# Fitting a nanobody to an epoxide hydrolase domain

A surface rich in glycine poses an awkward chemical problem, because much of what it offers a partner is bare backbone. This site, on a limonene-1,2-epoxide hydrolase domain-containing protein from Actinomycetes, mixed such stretches with aliphatic side chains and a few charges. A binder had to cover the greasy parts without stranding polar groups away from water.

Target sequence: MSAADEASVLDFFSCWETNEVDRMMTFFTPDAEYIDVPLPHREPGTEAIRAHIAGTLDGLTLKIETLHIGSTADGVILTERIDYIGVKGSDAPDVALPVMGVMEMQGGRIAVWRDYFDVGFLEAGLGISLR

Starting nanobody (VHH, 116 residues): QVQLQESGGGLVQAGGSLRLSCAASGNIEHIVLQGWYRQAPGKEREFVAGILNENTYYADSVKGRFTISRDNAKNTVYLQMNSLKPEDTAVYYCAAYDLLEPKRYWGQGTQVTVSS

Computed backbone of the complex, before any changes:
């Protein structure tokens, strides 16, 4: 709903490079949902979000490049990004995954975060099956 | 829940070989990265080798001497260790990463001791 919310979202994205899990959790409302739309739905709440983020960063590296950010008239934050995903301990090149993200904000914090991306592209880039 | 069981550790003279095995069981449908770590006394656990689908990855210190492989029918990952050196002495841990959960699972470890 404002430049402040867009700045908060960009700040949150920067935390993924530095593995600042405790700080990342300050960006969410207590009952927040983090949704990878093409993947199975996870439990809501910051306990589940923390487990997911910490587990992701335990095995992967993330660098988020925001190409465009904006907000709707009713304050939803929209992003177009490239998420660079690497596997820790490997020499393999990072996967440059195009992502569209939607964030519903409440009181300056993220209440719902939905990411849309091509699962097949991610699978091919990592050489894995997610389905 | 995923369980990992290592086997194959032991005492070997420098220049010798050992083969470690790691059998995975339980909810293994989304295990996508499996590998080996090791921890020498007084040191932090370090990556040794990993396998992701058909691709293999190695720490510089073991490249050319160690080979990781997978038998999908047995849900078992192997580490062939050749040209062993005393500095390879460590507890070797099997690890498996469930990308969807996500979570890393660990085995209990198997001791490898390389005598000079």
């Amino acid at each position: 709903m404002s430049a402040a919310d867009e700045a908060s979202v960009l700040d949150f994205f920067s935390c993924w490079e530095t593995n600042e899990v405790d700080r990342m959790m300050t960006f969410f409302t207590p009952d927040a949902e983090y949704i990878d739309v093409p993947l199975p739905h996870r439990e809501p709440g910051t306990e589940a979000i923390r487990a997911h983020i910490a587990g992701t960063l335990d095995g992967l590296t993330l660098k988020i490049e925001t190409l465009h950010i904006g907000s709707t008239a009713d304050g939803v934050i929209l992003t177009e990004r490239i998420d660079y995903i690497g596997v820790k301990g490997s020499d393999a090149p990072d996967v440059a995954l195009p992502v569209m993200g939607v964030m519903e904000m409440q009181g300056g914090r993220i209440a719902v975060w939905r990411d849309y991306f091509d699962v097949g592209f991610l699978e091919a880039g990592l050489g894995i099956s997610l389905r | 829940q995923v369980q990992l069981q290592e086997s194959g550790g032991g005492l070997v003279q420098a220049g010798g070989s050992l083969r470690l095995s790691c059998a995975a069981s339980g909810n293994i449908e989304h295990i996508v990265l499996q590998g080996w770590y090791r921890q020498a006394p007084g040191k932090e656990r370090e990556f040794v080798a990993g396998i992701l689908n058909e691709n293999t990855y190695y720490a510089d210190s073991v490249k050319g001497r160690f080979t990781i492989s997978r038998d999908n029918a047995k849900n078992t990952v192997y580490l062939q260790m050749n040209s062993l050196k005393p500095e390879d002495t460590a507890v070797y841990y099997c690890a498996a990463y469930d990308l969807l959960e996500p979570k890393r699972y660990w085995g209990q470890g198997t001791q490898v001791t390389v005598s000079s």

Every structure and binding outcome here was computed rather than measured. Residues are numbered sequentially along each chain, not by an antibody scheme. Each step made one swap in the parent, meaning the best design up to that point, and was judged against it.

## Step 1: V32L

The predicted call on V32L was enhanced binding. In CDR1, the binder's V32 had rested against target I128. Leucine, one carbon longer, kept that contact and also reached V87 and L126, which probably covered this aliphatic patch more fully. Elsewhere, binder Y57 picked up target D91, while binder N53 lost its hydrogen bond to the backbone of target G127. The swap was carried forward.

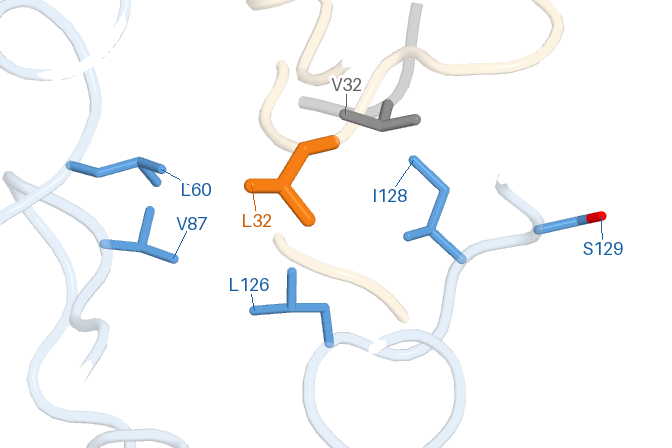
V32L beside target V87, L126 and I128, with the old side chain in gray, the new one in orange and target residues in blue. Here and below, any dashes link polar atoms that lie close in one sampled model; only those that persist from model to model count as bonds in the text.

## Step 2: L52V

For L52V, the computed verdict was a more stable complex. This CDR2 residue lay against target V87 as either leucine or valine, and the only other change was that binder Y57 let go of target D91. The contacts did not explain the gain, though a compact, branched side chain may have been easier to seat. V52 joined L32 in the parent.

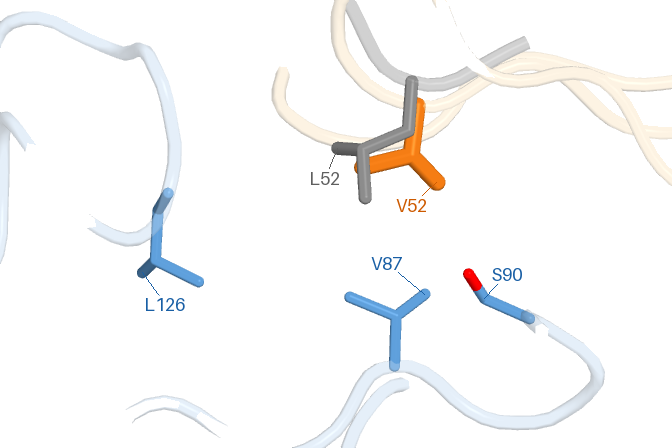
L52V with target V87, S90 and L126.

## Step 3: P102L

Against the target, P102L was predicted to perform worse than the parent. The CDR3 proline had fitted against H52, G55 and T56 on a target helix. Leucine held on to H52 and G55 but lost T56, and binder Y97 lost its hydrogen bond to the T56 backbone. Proline's ring restricts the main chain, so it may have been holding the loop in register with the helix. P102 stayed.

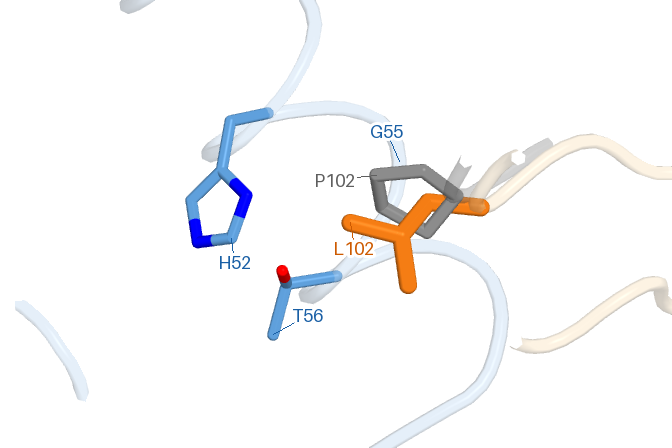
P102L with target H52, G55 and T56.

## Step 4: L100M

With L100M, the modelled complex formed about as readily as before. Binder L100, in CDR3, had touched L39 and P40 in a target loop. Methionine kept L39 and traded P40 for L130, apparently an even exchange for a flexible side chain of similar volume. The parent kept its leucine.

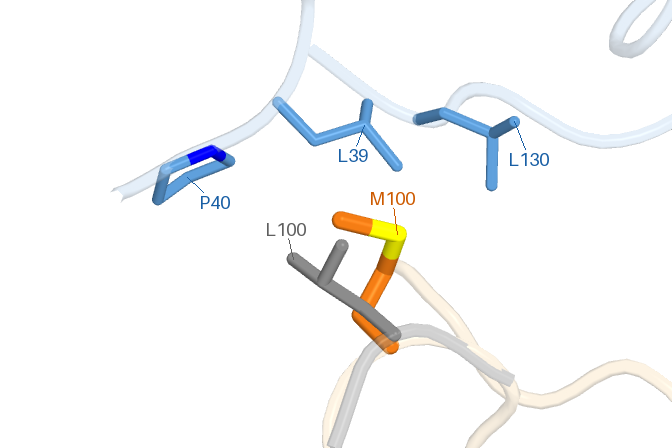
L100M with target L39, P40 and L130.

## Step 5: L100F

The L100F variant was expected to bind far worse. Where leucine had met target L39 and P40, phenylalanine left the binder without a reliable placement. Since methionine had been tolerated, the likely trouble was the bulk and rigidity of the ring, and being hydrophobic was not enough. The swap was dropped.

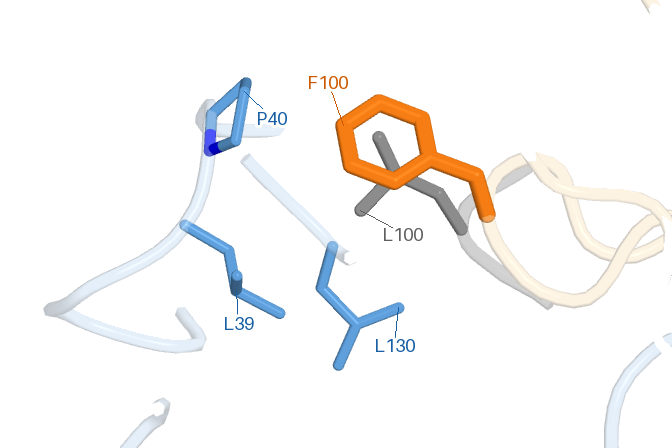
L100F with target L39, P40 and L130.

## Step 6: L99N

For L99N, the prediction was sharply reduced binding. The binder's L99 had nestled from CDR3 among target L60, I128 and L130, and with asparagine no dependable complex emerged. An amide in that spot would presumably give up water and find little to hydrogen-bond with among those aliphatic side chains. L99 was retained.

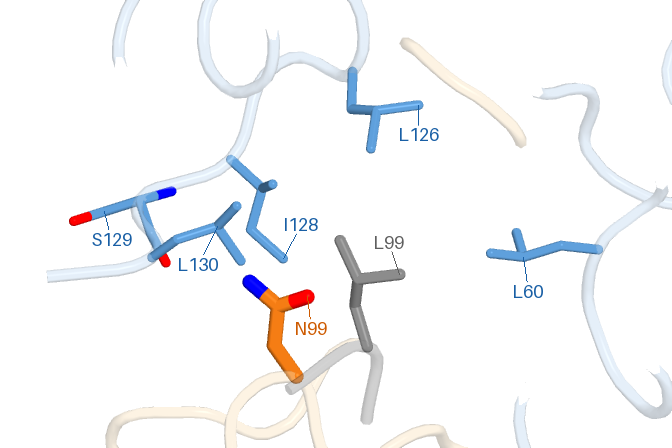
L99N, laid onto the parent's pose, with target L60, I128 and L130.

## Step 7: H30V

H30V was computed to be strongly destabilizing for binding. The CDR1 histidine had leaned on target L130, whereas valine made no persistent contact with the target. It was probably too short to reach, and its branching may also have altered the loop, which would help account for so large a penalty. The parent kept H30.

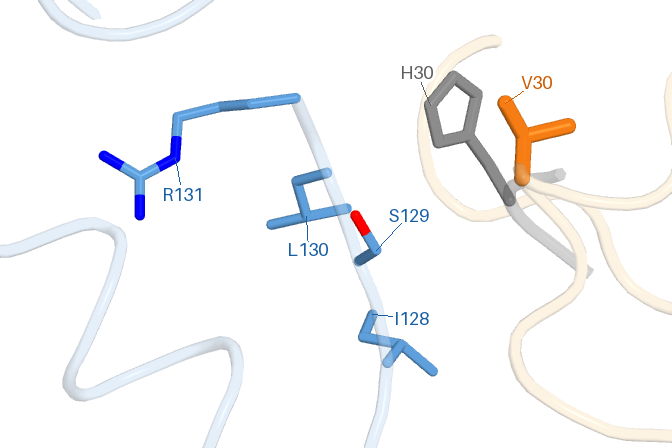
H30V with target I128, S129, L130 and R131.

## Step 8: I28L

The I28L variant performed on par with the parent in the predictions. Neither isomer held a lasting contact with the target from this CDR1 position, so moving the side chain's branch point seemed to matter little to the interface. The swap was not kept.

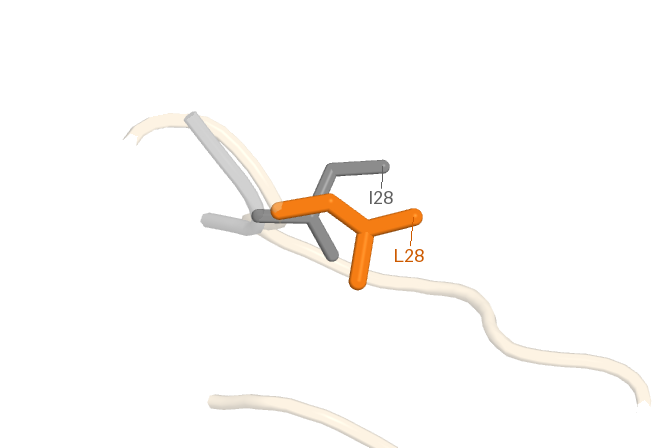
I28L, with no target residue near enough to be drawn.

## Step 9: Y57N

Upon Y57N, the complex was predicted to form more readily. The CDR2 tyrosine had lain across target G89 and S90. Asparagine preserved both contacts and added a hydrogen bond to the G89 backbone, chemistry well suited to a loop with so much exposed main chain.

Nearby, binder L32 firmed up its contact with target V87, binder V52 reached target S90, and binder N53 hydrogen-bonded to the backbone of target L126. Removing the large ring may have let these loops settle closer. N57 was carried forward with L32 and V52.

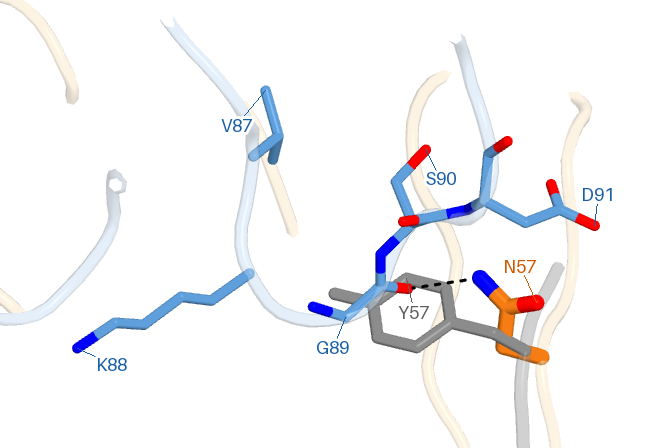
Y57N with the target stretch from V87 to D91, including G89 and S90.

## Step 10: E101L

The E101L variant bound less well in the model. Binder E101, in CDR3, only grazed target H52, and leucine did the same, so direct contacts gave no explanation. The acid may have helped through longer-range electrostatics, or simply suited a solvent-facing position better. The parent was unchanged.

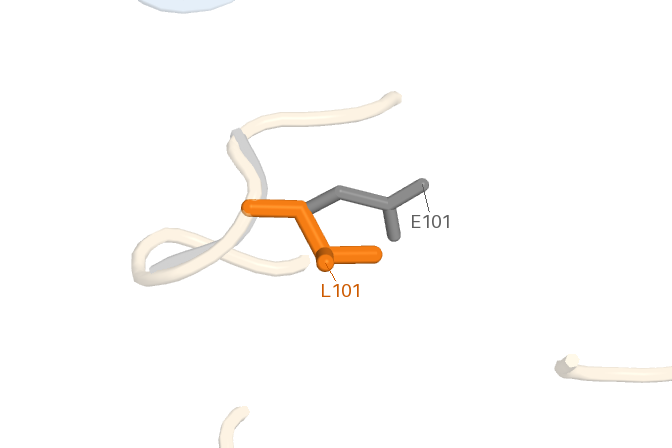
E101L, with no target residue within drawing distance.

## Step 11: E101K

The predicted call on E101K was reduced binding. Lysine also just brushed target H52. Because it is comfortable in water and still fell short, an exposed greasy side chain could not explain both results at this position. The simpler inference was that glutamate itself contributed, perhaps through its negative charge. E101 stayed.

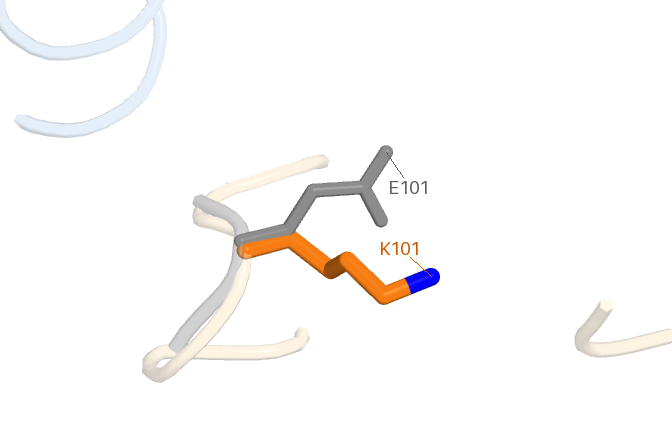
E101K, with no target residue close enough to appear.

## Step 12: L33S

For L33S, the computed verdict was stabilizing for binding. In this parent, CDR1 residue 33 made only glancing contact with target V87 and K88, and that remained true with serine. The contacts left the gain unexplained, although a small hydroxyl may have suited the spot better than a leucine with little to bury itself against. S33 became part of the parent.

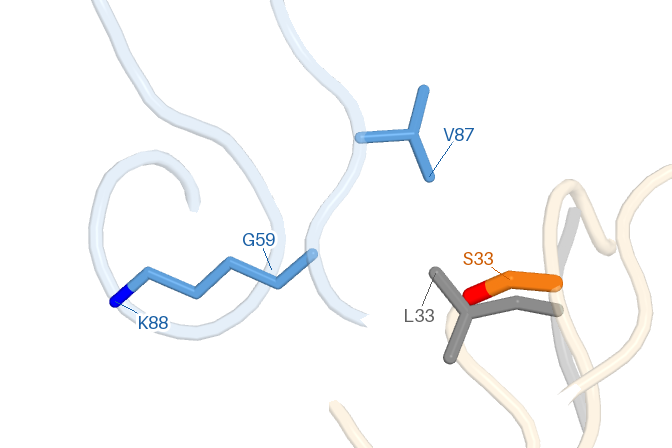
L33S with target G59, V87 and K88.

## Step 13: R104G

Against the target, R104G was predicted to perform far worse than the parent. The CDR3 arginine had formed a salt bridge with target D58 and a hydrogen bond to its backbone. Glycine could supply neither, and the variant found no convincing binding position. Losing that polar anchor was the likely cause, possibly compounded by a floppier loop. R104 was retained.

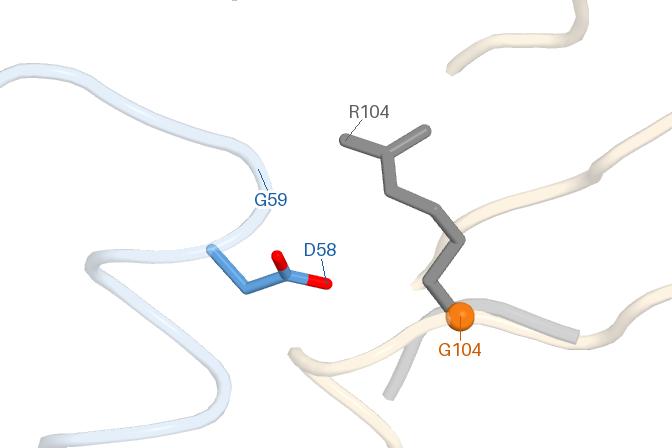
R104G, laid onto the parent's pose, with target D58 and G59.

## Step 14: E101L on the S33 parent

When E101L was made in the parent carrying S33, the modelled complex formed far less readily. Glutamate had merely skimmed target H52, but now the binder shifted, with L101 against target H41 and a main-chain hydrogen bond to the backbone of target E43.

Binder L32 moved from target V87 to L60, and framework Y37 met and hydrogen-bonded to target D58. Meanwhile, binder F47 and V52 came away from target G89 and S90, respectively. The new contacts apparently did not make up for the lost hold on that loop, and the swap was again rejected.

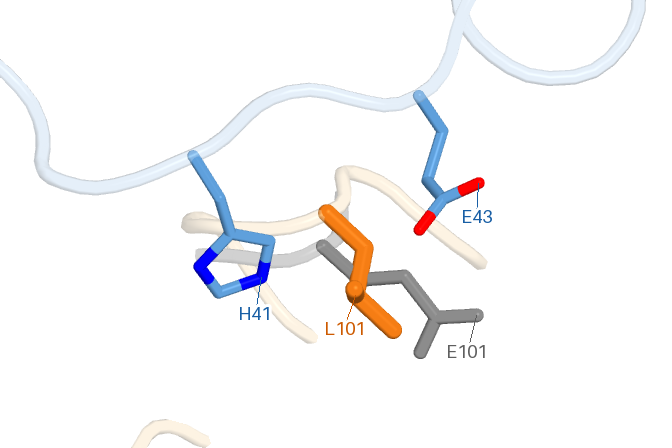
E101L with target H41 and E43, the parent laid onto the variant's pose.

## Step 15: G50P

The G50P variant was expected to bind far more weakly. Binder G50, at the start of CDR2, scarcely touched target G89, yet proline there gave no trustworthy complex. Proline adds bulk, removes a backbone NH and restricts the chain's angles, so it may have distorted the strand supporting CDR2. The glycine stayed.

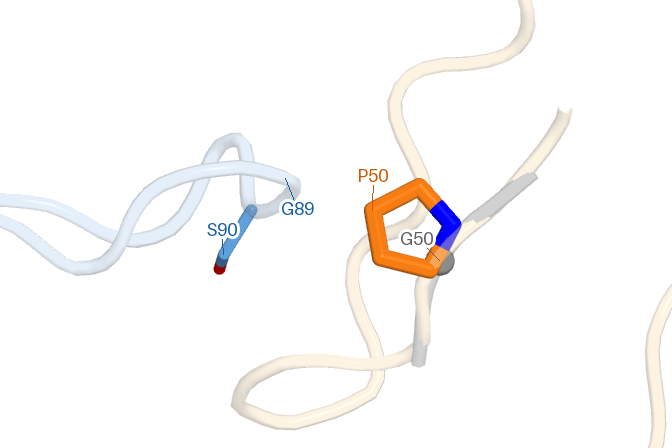
G50P, laid onto the parent's pose, with target G89 and S90.

## Step 16: Y97S

For Y97S, the prediction was greatly reduced binding. The CDR3 tyrosine had lain over target G55, G59 and L60 while hydrogen-bonding to the backbone of G55 and T56. Serine still touched G55 and found a hydrogen bond to target D58, but the binder shifted.

Binder L32 slid from target V87 to L60, and binder V52 from target S90 to G59. In the framework, Y37 bonded to target D58 and F47 left target G89. The flat ring had probably set the binder's position over the helix glycines, and serine was too small to do so. Y97 was kept.

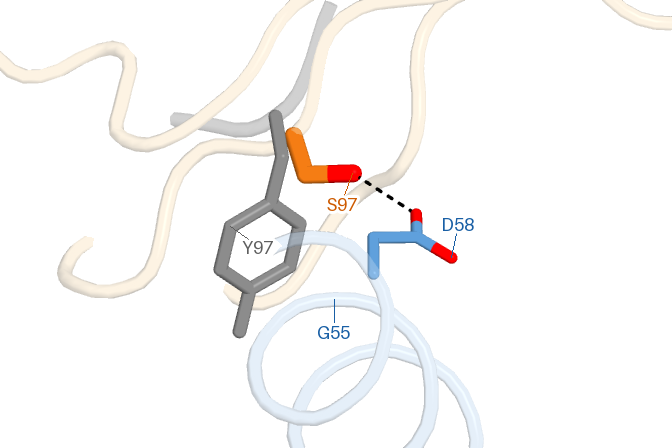
Y97S with target G55 and D58, the parent laid onto the variant's pose.

## Step 17: Y97N

Y97N was computed to be severely destabilizing for binding. No credible arrangement replaced the one in which tyrosine had spanned target G55 to L60. Taken with serine, this suggested that hydrogen-bonding ability alone was insufficient here, and that the ring's surface and reach mattered. The parent stood.

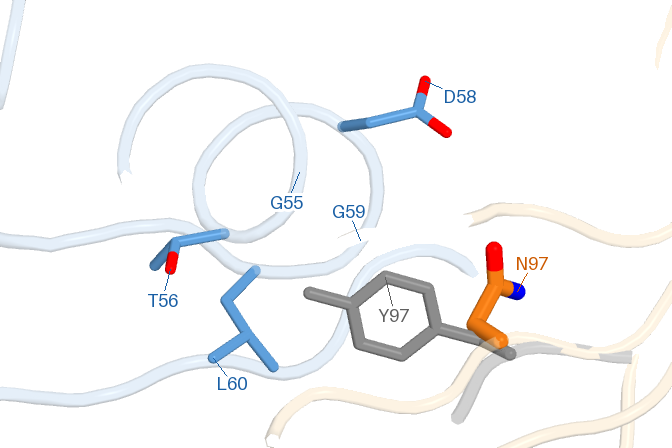
Y97N, laid onto the parent's pose, with target G55, T56, D58, G59 and L60.

## The resulting design: V32L+L33S+L52V+Y57N

The best design carried V32L+L33S+L52V+Y57N. It was predicted to bind far better than the starting nanobody, and its interface was modelled with confidence.

Final sequence: QVQLQESGGGLVQAGGSLRLSCAASGNIEHILSQGWYRQAPGKEREFVAGIVNENTNYADSVKGRFTISRDNAKNTVYLQMNSLKPEDTAVYYCAAYDLLEPKRYWGQGTQVTVSS

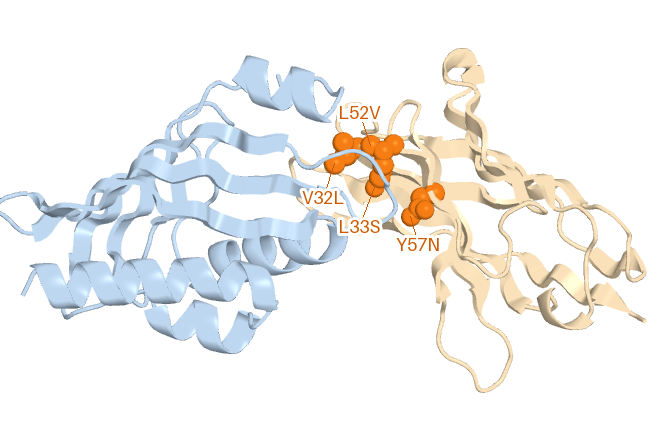
The whole final complex, with the target in pale blue, the binder in pale orange and the side chains changed by V32L+L33S+L52V+Y57N as orange spheres.

## What this target wants from a binder

The predictions favored keeping CDR3 intact. Along the target helix, that meant the ring and hydroxyl of binder Y97, the proline at 102, and R104 paired with target D58. Binder position 99 favored leucine against target L60 and L130, while position 100 accepted leucine or methionine beside target L39. Glutamate was preferred at binder 101 despite its slight contact.

The predicted gains came from CDR1 and CDR2. The binder did better with leucine at 32 to span target V87 and I128, serine at 33, a compact valine at 52, and asparagine at 57 against the target's G89 and S90. The hydrogen bond from N57 was absent in the final model, so its smaller size may have mattered as much as its amide. Binder H30 on target L130, F47 on target G89 and N53 bonded to the backbone of target L126 rounded out this side.

The predictions argued against putting an aromatic ring at binder 100, an amide at 99, a small polar residue at 97, valine at 30, proline at 50 or leucine at 102, and against giving up E101 or R104. Overall, they favored aliphatic side chains sized to the target's greasy patches, with polar groups placed where its backbone or D58 could answer them.